Scientist: A tyrosine on a strand, next to a helix, is the landmark of this site on a bacterial cytoplasmic protein. The binder is a nanobody.

Target sequence: MNVGVARVSLRLPENMSLKGKRQVLKSITGRVRSRFDVAVAEVDDNDAWQLATIGVCTISNDKRHSNQVLSRVIDFIVNGHFDAEILDYNIEIIDV

Starting nanobody, numbered sequentially along the chain: EVQLVESGGGLVQAGGSLRLSCVASGITLAGTLLAWYRQPPGNERDWVATIILSITQYADSVKGRFTVSRDNAKNTLYLQMNSLEPEDTATYYCWDAGADIWGQGTLVTVSS

Predicted structure:
């Protein structure tokens, strides 16, 4: 059994407020949650209005499946026409 | 028809180099997350490398030896493999995450 974990760092170049940041993140996390069988949330207490970190996780018996699901979430975030720019991401598959 | 076709595999001596290609037709590779996976004989298909935009990532076992790249004008994904080891012997597959499609694979055999 494995847990797949993705950490996605985003820049919000057009965002001008903490309220605006939360709206963009709610859109991203809501649409990810609706399309993929994953848990997703903003992680890290980040006071910068133009930066955000999203955590995504899934559980599976197949490490390839976990890597593929998380990779598809990353692709969706990049290509989903959000007001956000990916800075970096990391995927880790943890045996549990 | 949408296809990914890998090429460039073959027999190579340990310490040698190969460059794999994955040519797409019927779909554009630009902007999508692309990955290389490999399946060693008798084993599961394992992740090797990923590219999206300017971001690349590598499995620890290939870091520093393999380089993934993309030529959007040729609609082609590449894997440059240097300092090859017998443990790199596998069928190599390219994968497009956006379309969720695989190539047919190209066999790499590294002899000692």
């Amino acid at each position: 059994m494995n847990v797949g974990v993705a950490r996605v760092s985003l820049r919000l170049p057009e965002n001008m407020s903490l309220k605006g940041k939360r709206q963009v993140l709610k859109s991203i996390t809501g649409r990810v949650r609706s399309r993929f069988d994953v848990a997703v949330a903003e992680v890290d207490d980040n006071d910068a209005w133009q930066l955000a970190t999203i955590g995504v996780c899934t559980i599976s018996n197949d490490k390839r499946h976990s890597n593929q699901v998380l990779s598809r979430v990353i692709d969706f975030i990049v290509n989903g026409h959000f007001d956000a720019e990916i800075l970096d991401y990391n995927i880790e598959i943890i045996d549990v | 028809e949408v296809q990914l076709v890998e090429s460039g595999g073959g027999l190579v001596q340990a310490g040698g180099s190969l460059r794999l290609s994955c040519v797409a037709s019927g779909i554009t590779l630009a902007g999508t997350l692309l990955a290389w996976y490999r399946q060693p004989p008798g084993n599961e298909r394992d992740w090797v490398a990923t590219i999206i935009l300017s971001i690349t990532q590598y499995a620890d076992s290939v870091k520093g030896r393999f380089t993934v790249s993309r030529d959007n004008a040729k609609n082609t994904l590449y894997l440059q493999m240097n300092s090859l080891e017998p443990e790199d012997t596998a069928t190599y597959y390219c994968w497009d995450a956006g379309a969720d499609i695989w190539g047919q694979g190209t066999l790499v055999t590294v002899s000692s």

How do they meet?

Colleague: Structures and outcomes here are all computed, not measured. That tyrosine is the target's Y89, which the binder's CDR2 approaches. The target's helical stretch from R64 to N79 faces CDR1, CDR3 and several framework residues.

Scientist: What does the mutant L53I+A97R, in CDR2 and CDR3, do?

Colleague: It is predicted to be strongly deleterious, and no reliable complex emerges. In the starting design, the binder's L53 touches the target's V78, while A97 lies against the target's R72 and hydrogen-bonds to it through the backbone. A second arginine there could bring crowding and repulsion, but the two edits can't be separated.

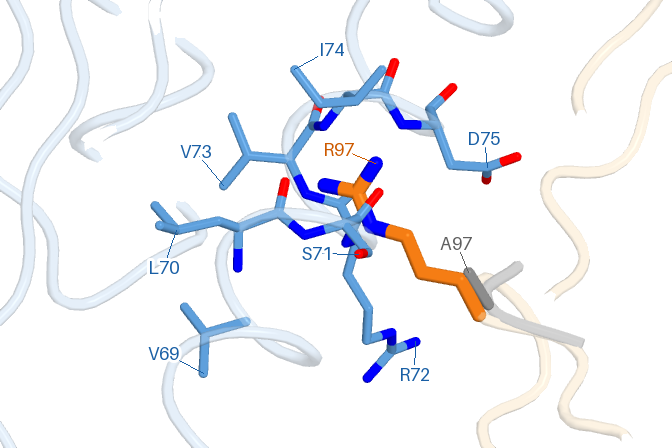
A97R overlaid on the earlier pose near target S71, R72 and D75, with the old side chain gray, the new one orange and target residues blue. Each close-up shows one of several predicted models, with close polar atoms joined by dashes; the text counts only contacts that most of the models share.

Scientist: And L33F, in CDR1?

Colleague: It underperforms badly in silico. The leucine rests on the target's S71, I74 and D75, with a backbone hydrogen bond to D75. With phenylalanine the binder docks differently, so the ring meets Y89 and I91 and its backbone bonds to N67 and S71.

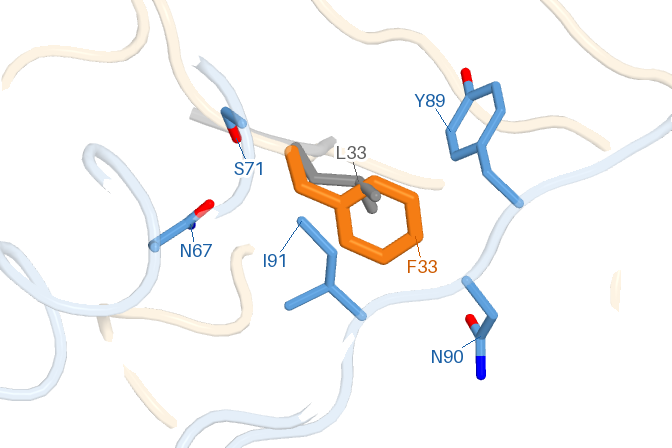
L33F near target N67, S71, Y89 and I91, with the old binder overlaid on the new pose.

Scientist: How about I52L, in CDR2?

Colleague: It is predicted to be neutral, so the starting design remains the current lead. Leucine keeps the contact with the target's V78 and adds Y89, but the binder's L53 leaves V78. Those changes may cancel.

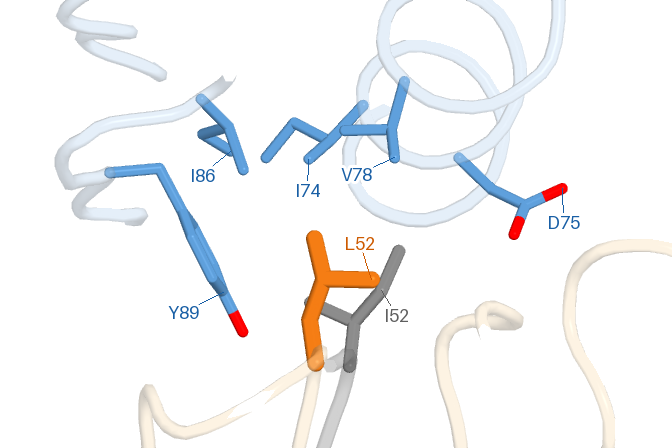
I52L beside target V78 and Y89.

Scientist: What happens with A97Y?

Colleague: This mutant is far inferior by the score. The pose changes, the alanine's hold on the target's R72 disappears, and the tyrosine only grazes N67, I91 and I93. I infer that the original arrangement has no room for a ring here.

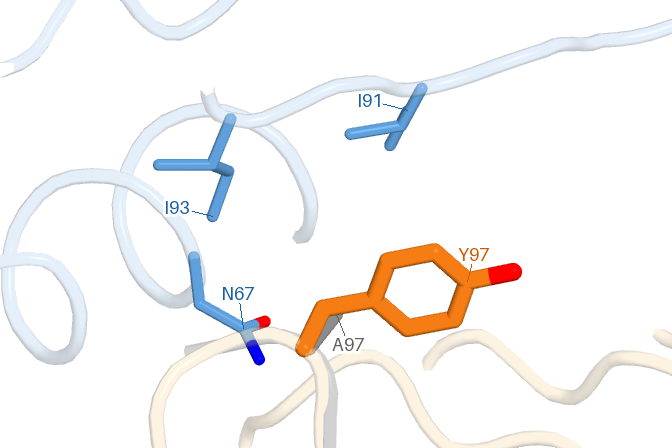
A97Y near target N67, I91 and I93, with the old binder overlaid on the new pose.

Scientist: And W95Y+A97K, both in CDR3?

Colleague: The pair is predicted to bind much more weakly, and its placement is uncertain. The binder's W95 spans the target's Q68, S71 and R72. Tyrosine offers less surface, and lysine brings length and positive charge beside R72. Either could be responsible.

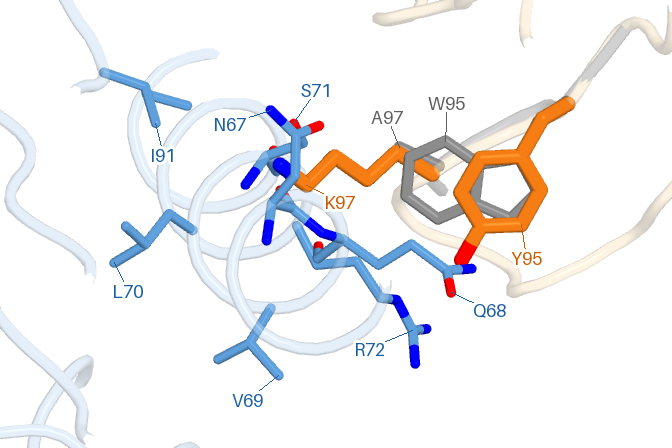
W95Y+A97K overlaid on the earlier pose near target Q68, S71 and R72.

Scientist: What about T32R, in CDR1?

Colleague: It is predicted to be beneficial and becomes the current lead. The contacts don't explain why: both residues merely brush the target's D75 and N79, and the binder's D100 loses its salt bridge to R72. Attraction to the acidic D75 is possible, but no salt bridge appears there.

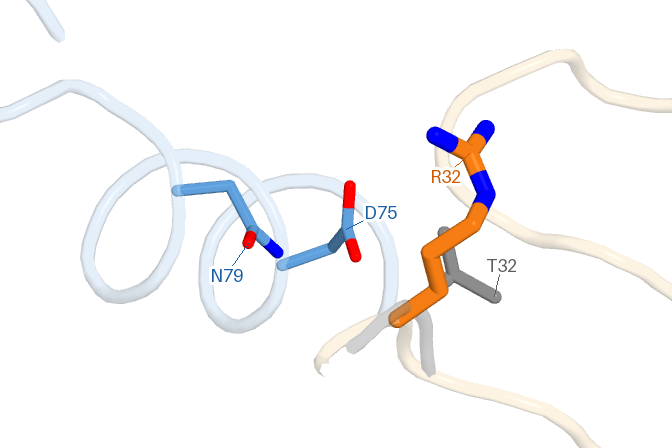
T32R near target D75 and N79.

Scientist: How does I52W+D100Y, in CDR2 and CDR3, compare?

Colleague: It falls far below the current lead by the score, without a dependable pose. In that lead, I52 touches the target's V78 and Y89, and D100 lies against R72. Tryptophan may be too bulky, or losing the acid near R72 may matter.

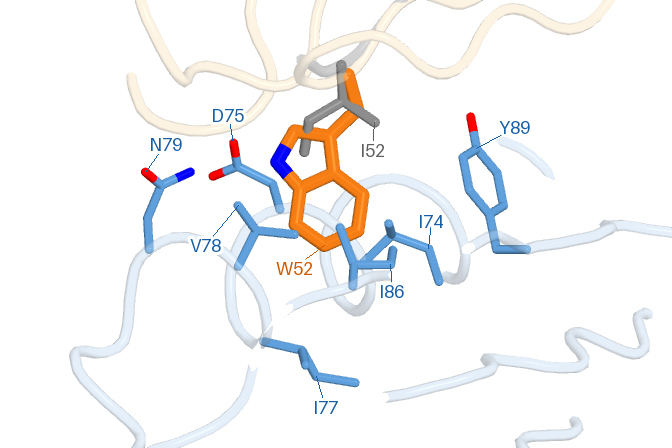
I52W overlaid on the earlier pose near target V78 and Y89.

Scientist: And I52M+I55V, both in CDR2?

Colleague: Much weaker binding is predicted. Methionine keeps the target's V78 and Y89 and adds D75, but valine retains only Y89, giving up I86. The binder's L53 also leaves V78, though D100 regains its salt bridge. Thinner hydrophobic coverage is a plausible cause, with neither edit isolated.

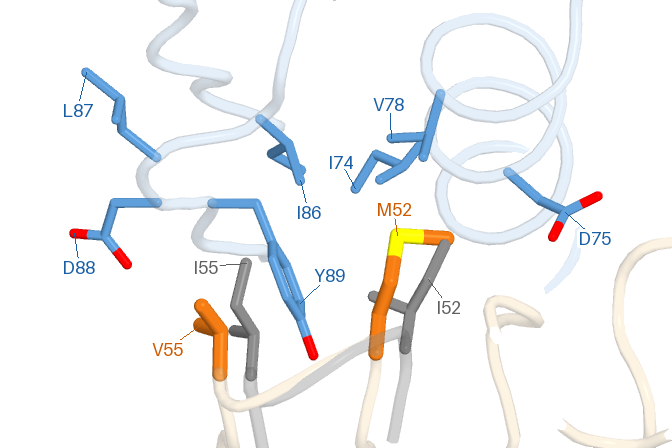
I52M+I55V among target D75, V78, I86 and Y89.

Scientist: What does L53F+A97E do?

Colleague: It underperforms severely in silico, and the binder can't be placed with confidence. The edits replace the leucine on the target's V78 and the alanine on R72. Glutamate might seem a natural partner for arginine, but its size could outweigh its charge. The phenylalanine may also contribute.

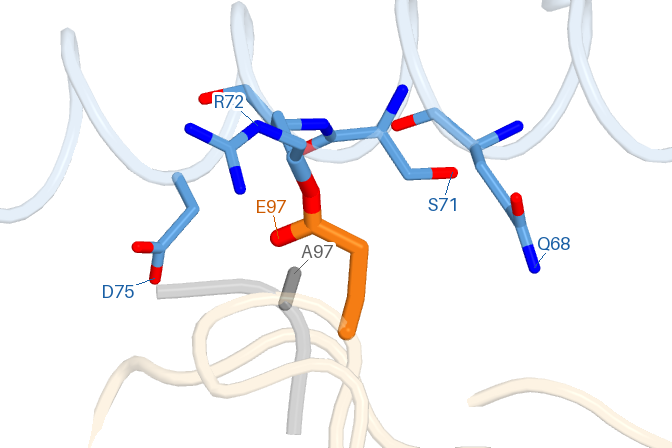
A97E near target Q68, S71, R72 and D75.

Scientist: And Q57M, in CDR2?

Colleague: A strongly deleterious effect is predicted. Glutamine lies against the target's Y89 and hydrogen-bonds to its backbone. Methionine keeps the touch but loses the bond, and the return of the binder's D100 salt bridge doesn't compensate. This suggests the strand needs a polar partner here.

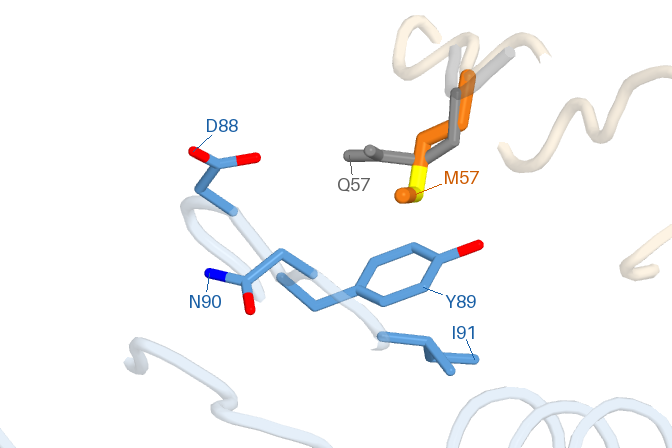
Q57M beside target D88, Y89, N90 and I91.

Scientist: What about L33F+I55L, in CDR1 and CDR2?

Colleague: This mutant outperforms the current lead in silico and replaces it. F33 keeps the leucine's contacts with the target's S71, I74 and D75 and adds Y89. L55 covers L87 and D88 as well as I86 and Y89. The binder's T50 now touches and hydrogen-bonds to Y89, while the L53 contact with V78 and the bonds from Q57 to the Y89 backbone and G98 to R72 disappear.

Fuller burial of Y89 may explain the gain. L33F fared badly without R32 and L55, so its effect seems to depend on context.

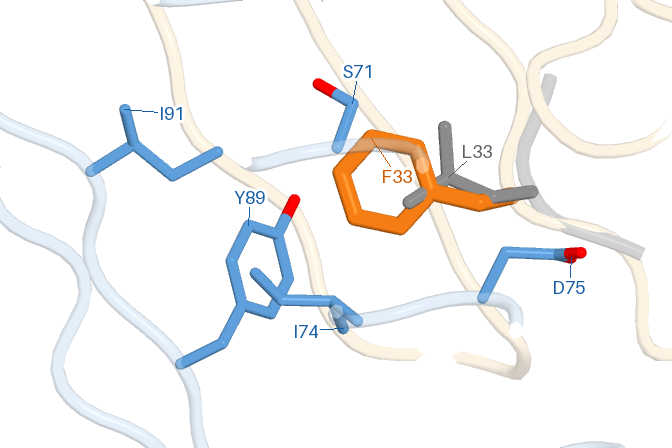
L33F among target S71, I74, D75 and Y89.

Scientist: How does W95Q fare?

Colleague: It is predicted to bind far more weakly, with no trustworthy docking. Glutamine presumably can't replace the broad, flat surface that tryptophan lays across the target's Q68, S71 and R72.

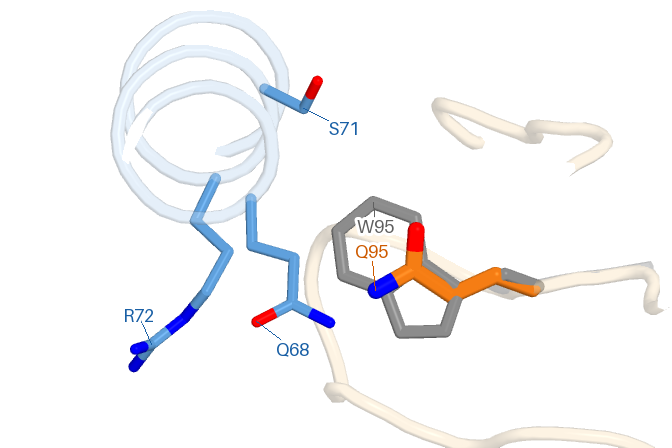
W95Q near target Q68, S71 and R72.

Scientist: And T50R, in CDR2?

Colleague: It is superior by the score and becomes the current lead. Threonine's hydrogen bonds to the target's Y89 go, but arginine lies along Y89 and I91 and bonds to both N67 and the I91 backbone. The binder's Q57 rearranges, trading several strand contacts for a hydrogen bond to N90. Arginine's reach and multiple donors probably let it bridge helix and strand.

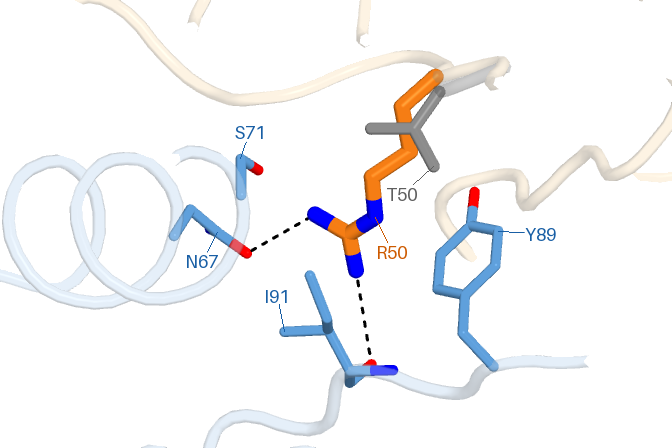
T50R among target N67, S71, Y89 and I91.

Scientist: What happens with F33Y+A97D?

Colleague: The pair is predicted to be highly deleterious, and no convincing complex forms. Tyrosine adds a hydroxyl where F33 nestles among the target's S71, I74, D75 and Y89. Aspartate adds bulk and charge where A97 meets S71 and R72. Either might disturb a close fit.

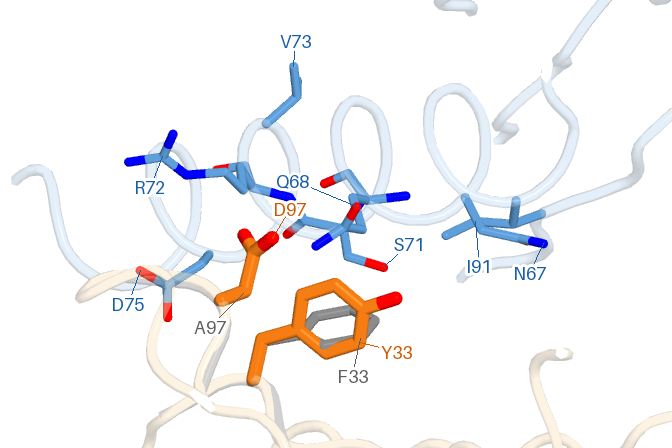
F33Y+A97D overlaid on the earlier pose near target S71, R72 and D75.

Scientist: And G31E, in CDR1?

Colleague: The score is essentially unchanged, and the edit isn't carried forward. Both residues hydrogen-bond to the target's N79 through their backbone, which may be why the side chain matters little.

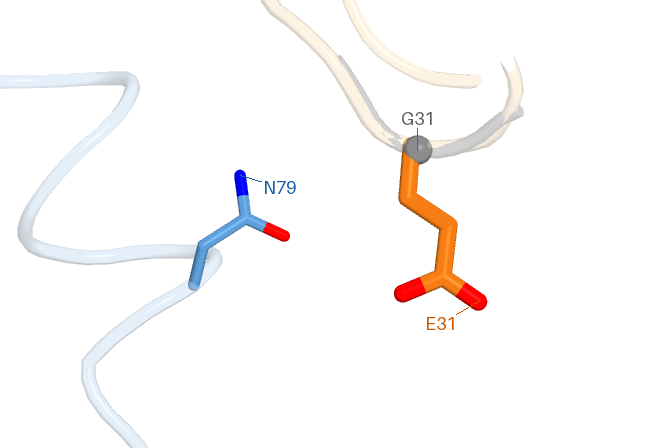
G31E beside target N79.

Scientist: How about R50K+Q57Y?

Colleague: It is greatly inferior by the score. Lysine keeps the bond to the target's N67 but loses Y89 and I91. Tyrosine bonds to D88 and the Y89 backbone, replacing glutamine's bonds to N90 and the I91 backbone. The binder's I52 and L53 gain contacts with I74 and V78, but framework residues Y37, R45 and W47 lose close contacts with R64 and N67. Positive charge at position 50 seems insufficient, though the tyrosine may share the blame.

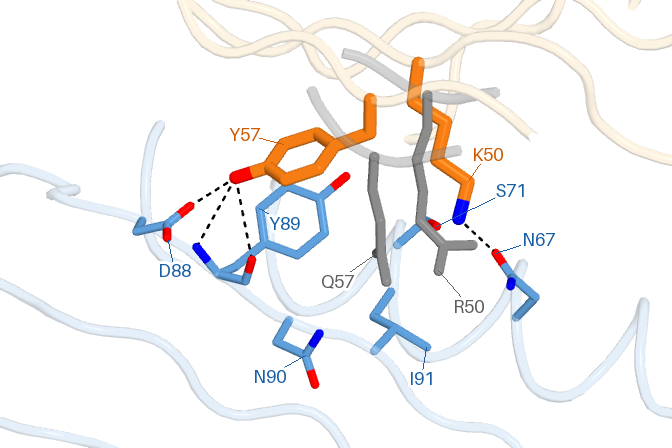
R50K+Q57Y among target N67, D88, Y89, N90 and I91.

Scientist: And R50F?

Colleague: Binding is predicted to weaken sharply, and the pose is unreliable. A phenyl ring can't make arginine's hydrogen bonds to the target's N67 and the I91 backbone, and its rigid shape may fit poorly.

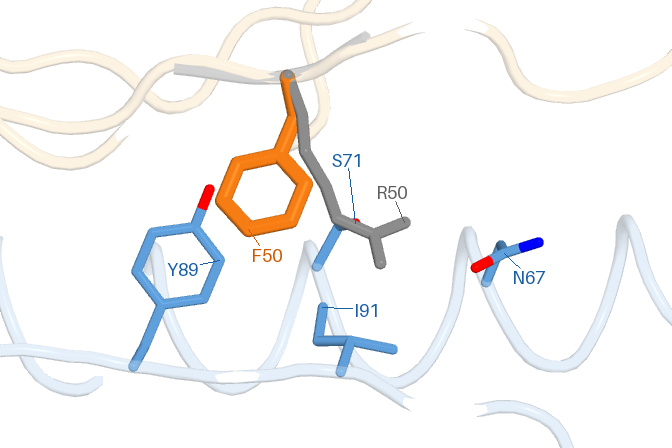
R50F overlaid on the earlier pose near target N67, Y89 and I91.

Scientist: What does R32Y do?

Colleague: It underperforms by a wide margin in silico. Arginine only skims the target's D75 and N79, whereas tyrosine lands on R64, N67 and Q68 in a different pose. Even a peripheral residue may influence how the binder docks.

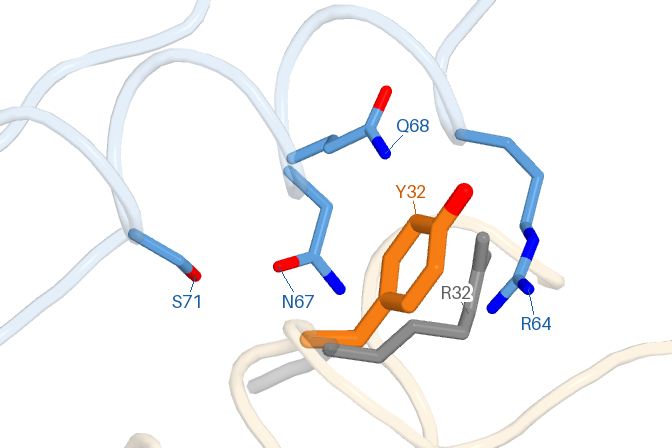
R32Y near target R64, N67 and Q68, with the old binder overlaid on the new pose.

Scientist: And F33T?

Colleague: It is predicted to bind more weakly. Threonine keeps the target's D75 and adds a hydrogen bond to it, but loses S71, I74 and Y89. The binder's R50 exchanges its I91 backbone bond for bonds to S71 and Y89, I52 shifts from V78 to I74, and A97 leaves S71. The extra hydrogen bonds apparently don't repay the lost nonpolar surface.

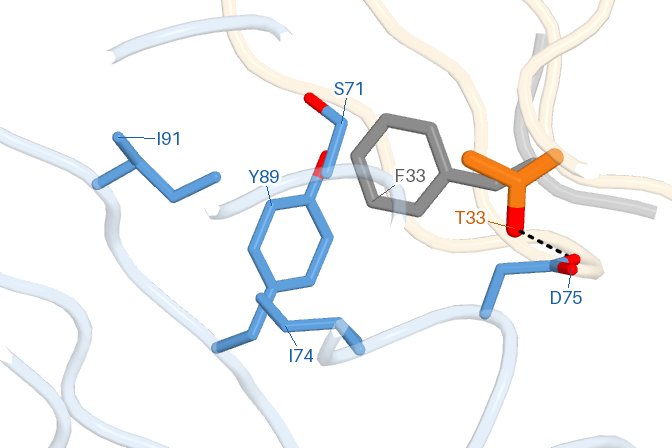
F33T among target S71, I74, D75 and Y89.

Scientist: Which design comes out best overall?

Colleague: The one carrying T32R+L33F+T50R+I55L. It is far superior to the start by the score, and its interface is predicted with confidence.

Final sequence: EVQLVESGGGLVQAGGSLRLSCVASGITLAGRFLAWYRQPPGNERDWVARIILSLTQYADSVKGRFTVSRDNAKNTLYLQMNSLEPEDTATYYCWDAGADIWGQGTLVTVSS

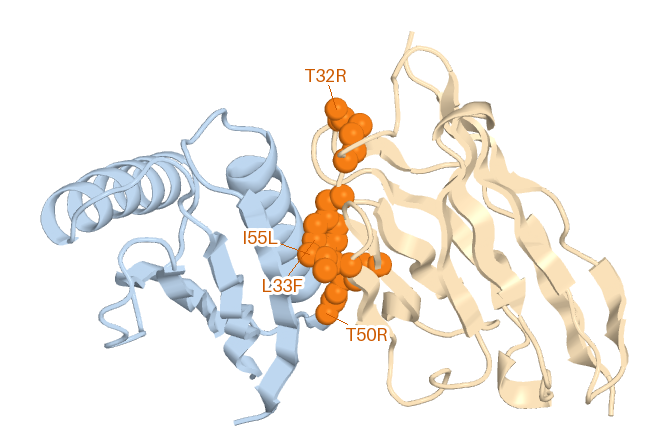
The final complex, with the target pale blue, the binder pale orange and side chains that differ from the start as orange spheres.

Scientist: So what does this target want from a binder?

Colleague: The predictions favor surrounding the target's Y89 with hydrophobic side chains: phenylalanine at binder position 33, together with leucine at 55, and isoleucine or leucine at 52, which also covers V78. They favor polar partners for the strand, with R50 linking N67 to the I91 backbone and Q57 bonding to N90 and that same backbone.

Along the helix, they favor the broad W95 and the small A97, with D100 pairing with the target's R72 and the framework resting against R64 and N67. Arginine is preferred at 32 for unclear reasons, while 31 accepts glycine or glutamate.

They argue against shrinking the aromatics at 33 or 95, putting tyrosine at 32, or removing the hydrogen-bonding groups at 50 or 57. Every mutant that enlarges A97 also fares badly, whatever its charge, although only tyrosine appears there as a single edit.